Tuning a minibinder against ApaG

The target is the Co2+/Mg2+ efflux protein ApaG from Flavobacteriales.

Target sequence: MVTRITSGIKISVETQYKGRFVSSDGPLWVFHYHVTITNQGDRAVKLLRRQWNIWDSGAAPTEVEGDGVIGLQPEMSPGESHSYQSGCHLRSGIGYMRGAYRMRDLVTGNFFEVAIPLFQLIAPQRMN

Starting binder: MSFEEVLEKLKELLEKYPEFAEAVRKNVNIEGLREEEERDKAYKILIDFAKKEGDEFVEFFDDLKKVL

The predicted pose of the binder on its target:
């Protein structure tokens, strides 16, 4: 588990290797990641957008950007958390993800970014 | 960027981060970095230190991958 706090917003990430699967374009290494977002600040916030950078030793780097997470733009009052799980496919068993959320302070109306800590995506067979 | 330029950047990281230098010295044959096994060892170490030390190691990943 990796954790980072930006402007009172705590991001925690846990990963799980799901397996190696064969596709029409060759093998894919599948990982799931579970994100917990905790508002440790004193003002309500809303998650608006996500940005992911995915590094893969066997493919070109990928950037993913979009609204919300899993179809939601959660609002979090002080002390509240939001958790979700998603997946990532690599062309190798060695890589990482990192990124950011774009947030809105619901009291001030200001936008700010919250860093997602870098986490590794390494299949157990590649640990040798 | 050339392989030699990447090696110079690697030397800078090794000088700046003694724990990184020790991990590389113990586990990686730098002369063999073009071979998949040594390359993969290097990537695993780099990912570990990028997690600990941040953007400087992430930037080096992009450079290293381009020449390997």
């Amino acid at each position: 588990m990796v954790t980072r706090i930006t402007s009172g917003i705590k991001i925690s990430v846990e990963t799980q290797y799901k397996g190696r699967f064969v596709s029409s374009d060759g093998p894919l290494w599948v990982f799931h990641y579970h994100v917990t977002i905790t508002n440790q600040g004193d003002r309500a916030v809303k998650l608006l957008r996500r940005q992911w950078n995915i590094w893969d030793s066997g493919a070109a780097p990928t950037e993913v950007e979009g609204d919300g997470v899993i179809g939601l733009q959660p609002e979090m009052s002080p002390g509240e958390s939001h958790s979700y799980q998603s997946g990532c496919h690599l062309r190798s068993g060695i890589g990482y993800m990192r990124g950011a959320y774009r947030m809105r302070d619901l009291v001030t109306g200001n936008f700010f970014e919250v860093a997602i800590p870098l986490f590794q995506l390494i299949a157990p067979q590649r640990m040798n | 960027m050339s392989f030699e330029e990447v090696l110079e950047k690697l030397k800078e990281l090794l000088e700046k981060y003694p724990e990184f230098a020790e991990a590389v010295r113990k586990n990686v044959n730098i002369e063999g970095l073009r071979e998949e096994e040594e390359r993969d060892k290097a990537y695993k170490i780099l990912i570990d230190f990028a997690k600990k030390e941040g953007d400087e190691f992430v930037e080096f990943f992009d450079d290293l991958k381009k020449v390997l």

All structures and binding effects here come from computer prediction, not from measurement.

The first step changes the binder's tyrosine 43 to glutamate and lysine 51 to arginine. Tyr43 rests against target Trp55 and Ser57, while Lys51 touches target Leu118 and hydrogen-bonds to Gln120. This form is predicted to grip less tightly. It has no reliable placement, and neither substitution can be blamed alone.

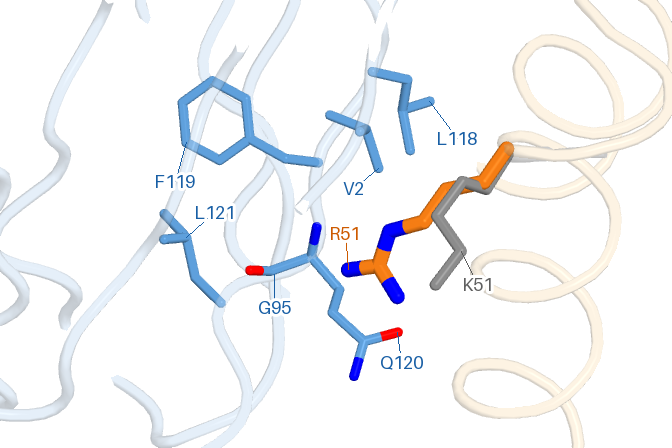
Lysine 51 (gray) to arginine (orange), overlaid on the earlier pose, with target Leu118 and Gln120 in blue. Throughout, dashed lines are the polar contacts of just the one model drawn; the text goes by what most predictions agree on, which may be fewer bonds.

Next comes phenylalanine 61 to tyrosine, at a ring lying against target Trp55 and Tyr96. Placed in the incumbent, the best design so far, it shifts predicted binding unfavorably. The pose becomes uncertain, perhaps because the added hydroxyl suits this aromatic patch poorly.

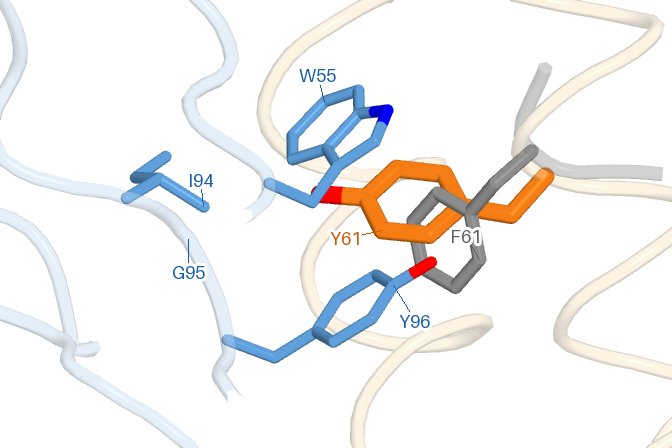
Phenylalanine 61 to tyrosine, beside target Trp55 and Tyr96.

Binder Lys44 touches target Ile94, Arg126 and Met127, and hydrogen-bonds to the Arg126 backbone. Changing lysine 44 to tyrosine is a predicted setback. No dependable pose emerges; a rigid ring may not fit where a flexible chain does.

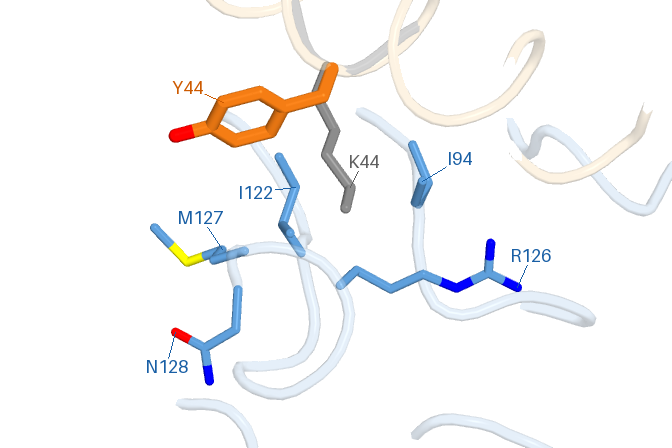
Lysine 44 to tyrosine, near target Ile94, Arg126 and Met127.

Tyrosine 43 to leucine replaces the ring that meets target Trp55 and Ser57. Here the substitution lowers computed binding. The binder's placement is unclear, but leucine may cover too little of that surface.

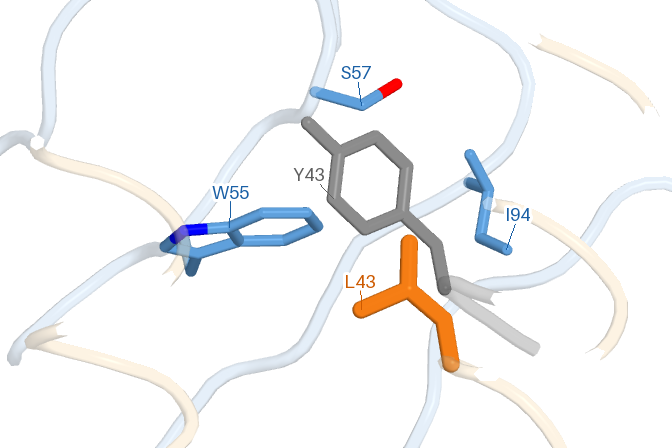
Tyrosine 43 to leucine, beside target Trp55 and Ser57.

Lysine 65 to arginine alters a residue that contacts target Trp55 and Ser57 and hydrogen-bonds to the backbone of Asp56 and Ala59. The arginine form is predicted to grip far more tightly and becomes the incumbent. Arg65 lies along target Ser57, Ala59 and Ala60, keeping the Ala59 bond, so its broad, flat tip may suit this loop. Elsewhere, binder Val58 gains contact with target Trp55 as Tyr43 loses it.

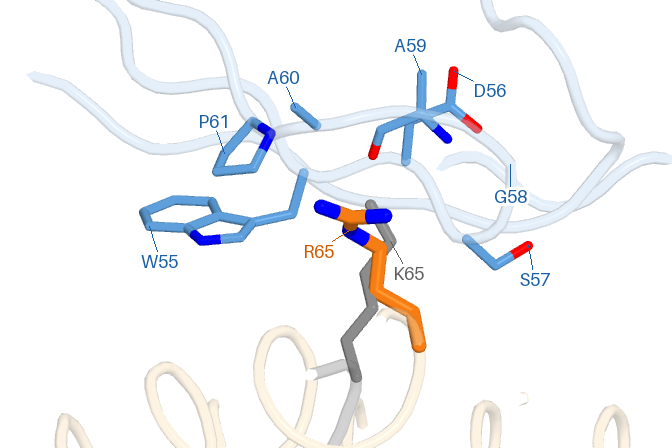
Lysine 65 to arginine, along target Ser57, Ala59 and Ala60.

Phenylalanine 61 to tyrosine returns, with the original ring now touching target Trp55, Asp56, Ser57 and Tyr96. In this incumbent, it shifts modelled binding sharply for the worse. Again no clear pose forms, suggesting that the hydroxyl remains hard to accommodate.

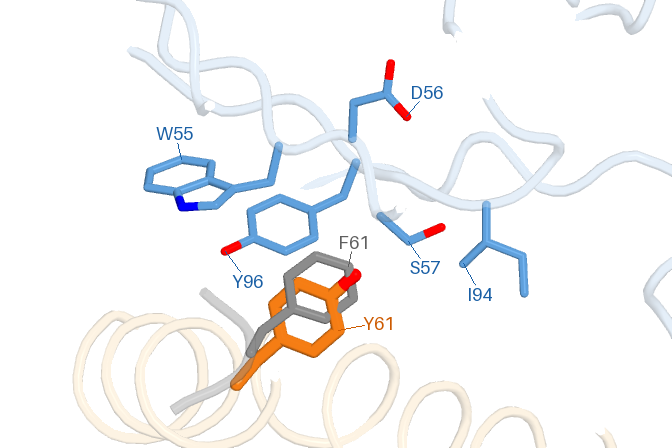
Phenylalanine 61 to tyrosine, among target Trp55, Asp56, Ser57 and Tyr96.

Binder Ile47 sits against Gly95, Tyr96 and Gln120 on the target's strands. Isoleucine 47 to leucine is a large predicted setback, leaving no trustworthy pose. These side chains share size and greasiness, so the position of the branch probably matters.

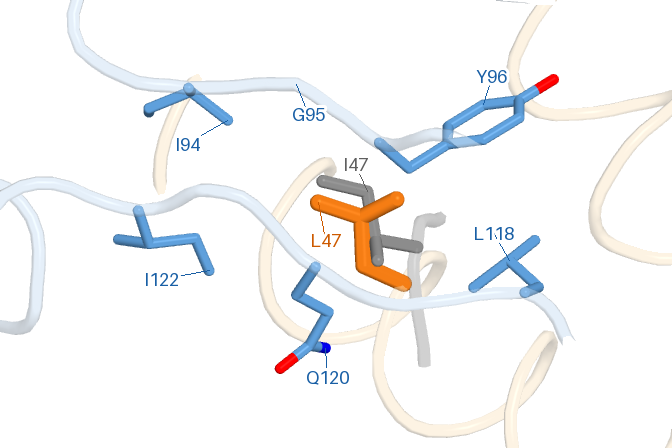
Isoleucine 47 to leucine, over target Gly95, Tyr96 and Gln120.

Glutamate 36 to asparagine changes a salt-bridge partner of target Arg126. Here predicted binding falls steeply, and the binder cannot be placed reliably. Losing the negative charge, the reach or both could be responsible.

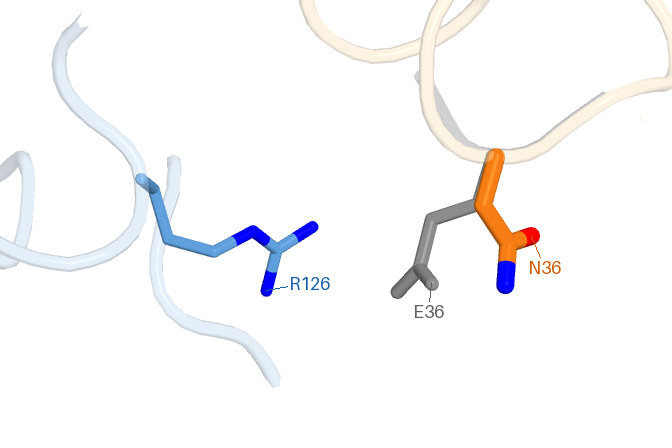
Glutamate 36 to asparagine, overlaid on the earlier pose near target Arg126.

The next step pairs aspartate 40 to glutamine with lysine 44 to leucine. Asp40 touches target Ile94 and forms a salt bridge with Arg126; Lys44 now meets target Ile122 and Met127 and bonds to the Arg126 backbone. This form is expected to hold less tightly. Both new residues touch Ile94, and Leu44 also reaches Ile122, but their links to Arg126 vanish, as does binder Glu36's salt bridge. Those polar losses plausibly explain the decline.

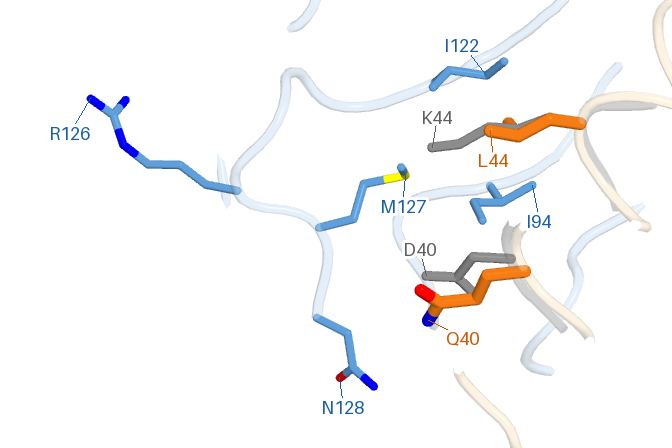
Aspartate 40 to glutamine and lysine 44 to leucine, near target Ile94, Ile122 and Arg126.

Glutamate 36 to aspartate arrives with phenylalanine 61 to tyrosine, altering the partner of target Arg126 and the ring against target Trp55 and Tyr96. Together they move predicted binding strongly downward, with no settled pose. Tyrosine does similar harm alone, so the aspartate's effect is unknown.

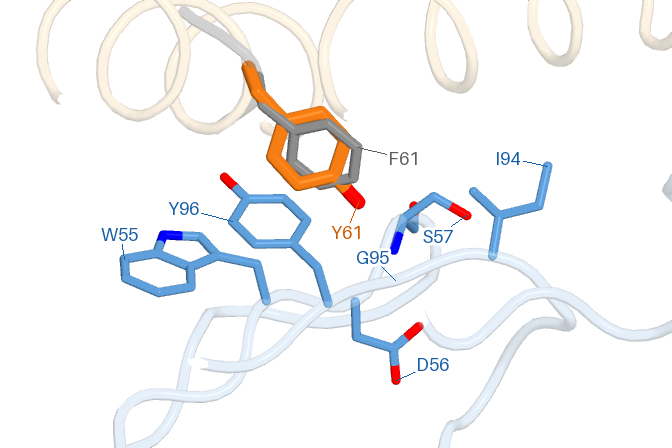
Phenylalanine 61 to tyrosine, overlaid on the earlier pose beside target Trp55 and Tyr96.

Phenylalanine 61 to histidine puts a different ring against the same target patch. In this binder, it is a major computed setback. The placement is unresolved, and, as with tyrosine, added polarity is a likely cause.

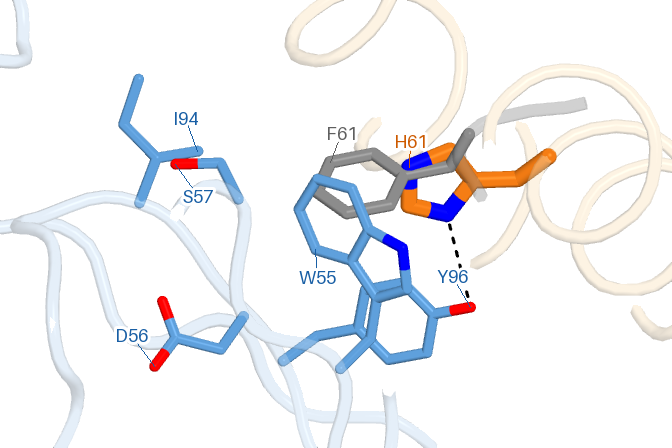
Phenylalanine 61 to histidine, facing target Trp55 and Tyr96.

Binder Tyr43 now touches only target Ser57. Here tyrosine 43 to tryptophan keeps predicted binding about steady, and the incumbent stays. Trp43 retains Ser57 and adds target Ile94, while binder Lys44 loses target Ile122, so gains and losses may cancel.

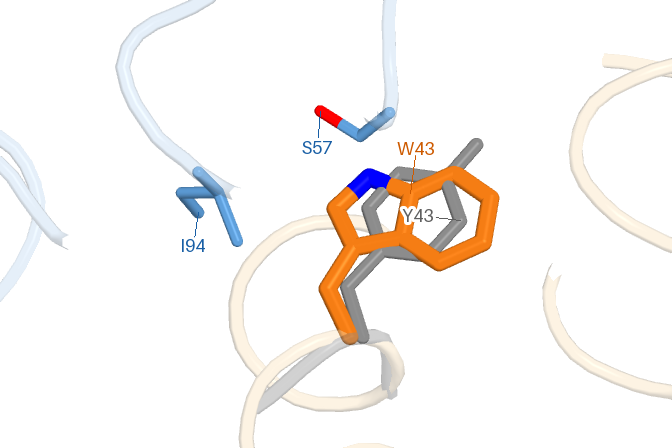
Tyrosine 43 to tryptophan, beside target Ser57 and Ile94.

Lysine 51 to glutamine removes the charge from a residue touching target Leu118 and hydrogen-bonding to Gln120. The glutamine form is predicted to grip more tightly and is carried forward. Gln51 keeps those contacts and adds a bond to the Leu118 backbone, while binder Asp48 gains one to Gln120. An amide, able to both donate and accept hydrogen bonds, may suit these uncharged partners better.

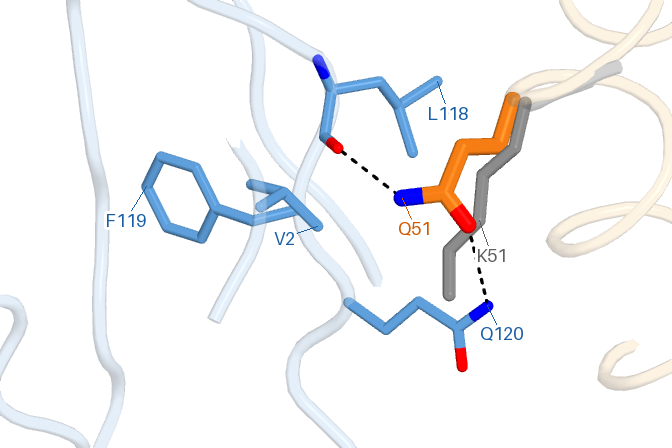
Lysine 51 to glutamine, near target Leu118 and Gln120.

Isoleucine 47 to lysine revisits the contact with target Gly95, Tyr96 and Gln120. Placed in the incumbent, it shifts modelled binding very unfavorably. No convincing pose results, possibly because a charge is costly to bury against these strands.

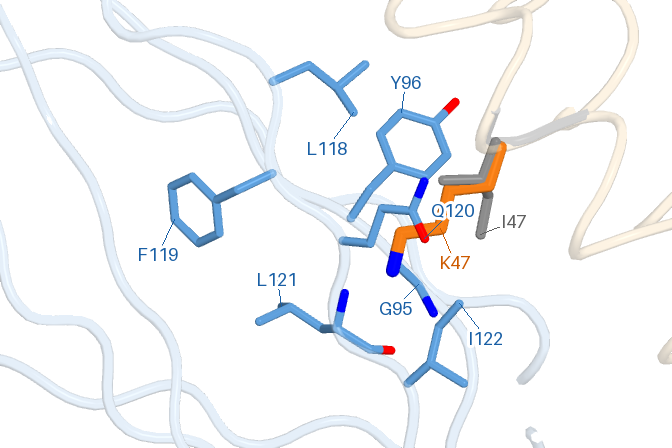
Isoleucine 47 to lysine, overlaid on the earlier pose at target Gly95, Tyr96 and Gln120.

Lysine 44 to leucine now comes alone, replacing a residue that touches target Ile122, Arg126 and Met127 and bonds to the Arg126 backbone. It is a large setback for predicted binding. Leu44 meets target Ile94 and Ile122 but cannot make that bond, and binder Asp48 and Gln51 lose their hydrogen bonds to the target too. New packing elsewhere, on target Trp55 and Val2, apparently fails to compensate.

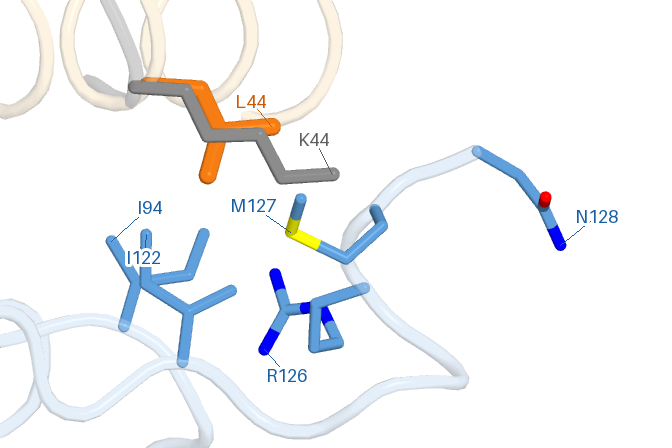
Lysine 44 to leucine, among target Ile94, Ile122, Arg126 and Met127.

Another step combines glutamate 56 to aspartate with phenylalanine 61 to leucine. Binder Glu56 has no lasting target contact, while Phe61 touches target Trp55, Asp56, Ser57 and Tyr96. Here the pair raises predicted binding and is kept. Leu61 holds Trp55 and Tyr96, and binder Tyr43, Ile47 and Arg65 all gain contact with Trp55, although Val58 loses it and Lys44 releases target Arg126. A smaller nonpolar residue may let its neighbors close around Trp55. The binder's new Asp56 makes no consistent contact either, but the credit cannot be assigned to leucine alone.

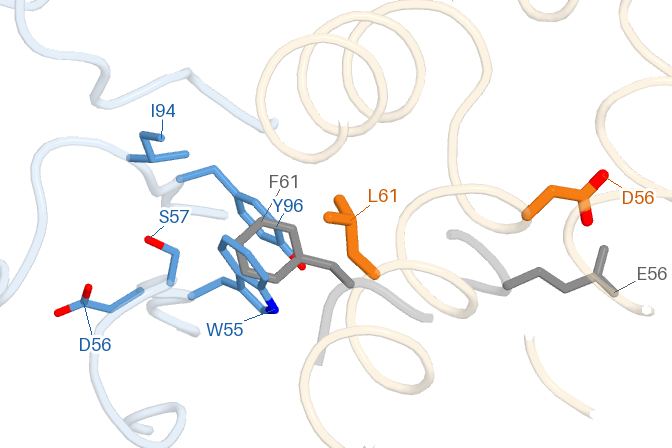
Glutamate 56 to aspartate and phenylalanine 61 to leucine, with target Trp55 and Tyr96.

This incumbent is the best design overall. It carries Gln51, Asp56, Leu61 and Arg65, and is predicted to bind far better than the start.

Final binder: MSFEEVLEKLKELLEKYPEFAEAVRKNVNIEGLREEEERDKAYKILIDFAQKEGDDFVEFLDDLRKVL

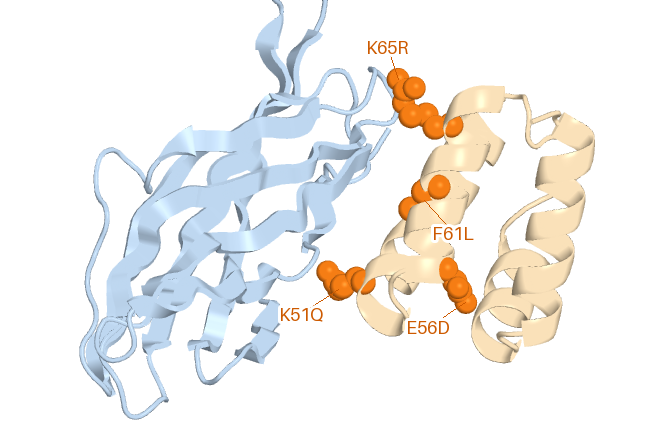
The final complex, with the target pale blue, the binder pale orange and the substituted side chains as orange spheres.

The predictions favor a binder that covers the target's Trp55 and Tyr96 with well-fitted nonpolar side chains: isoleucine at 47 and leucine at 61, the latter tested only alongside aspartate 56. An aromatic ring, tyrosine or tryptophan, suits position 43. Around this center, they favor arginine at 65 for the target's Ala59 backbone, lysine at 44 against Ile94 and Ile122, and glutamine at 51, which in the final model rests on Val2 and Leu118 without its earlier hydrogen bonds. Binder Asp48 bonds to target Gln120, and binder Asp55 and Val58 engage target Arg98, though these positions are never varied.

The predictions disfavor polar rings at 61, leucine or lysine at 47, leucine at 43, and leucine or tyrosine at 44. They also favor keeping glutamate over asparagine at 36, even though its salt bridge does not appear in the final interface.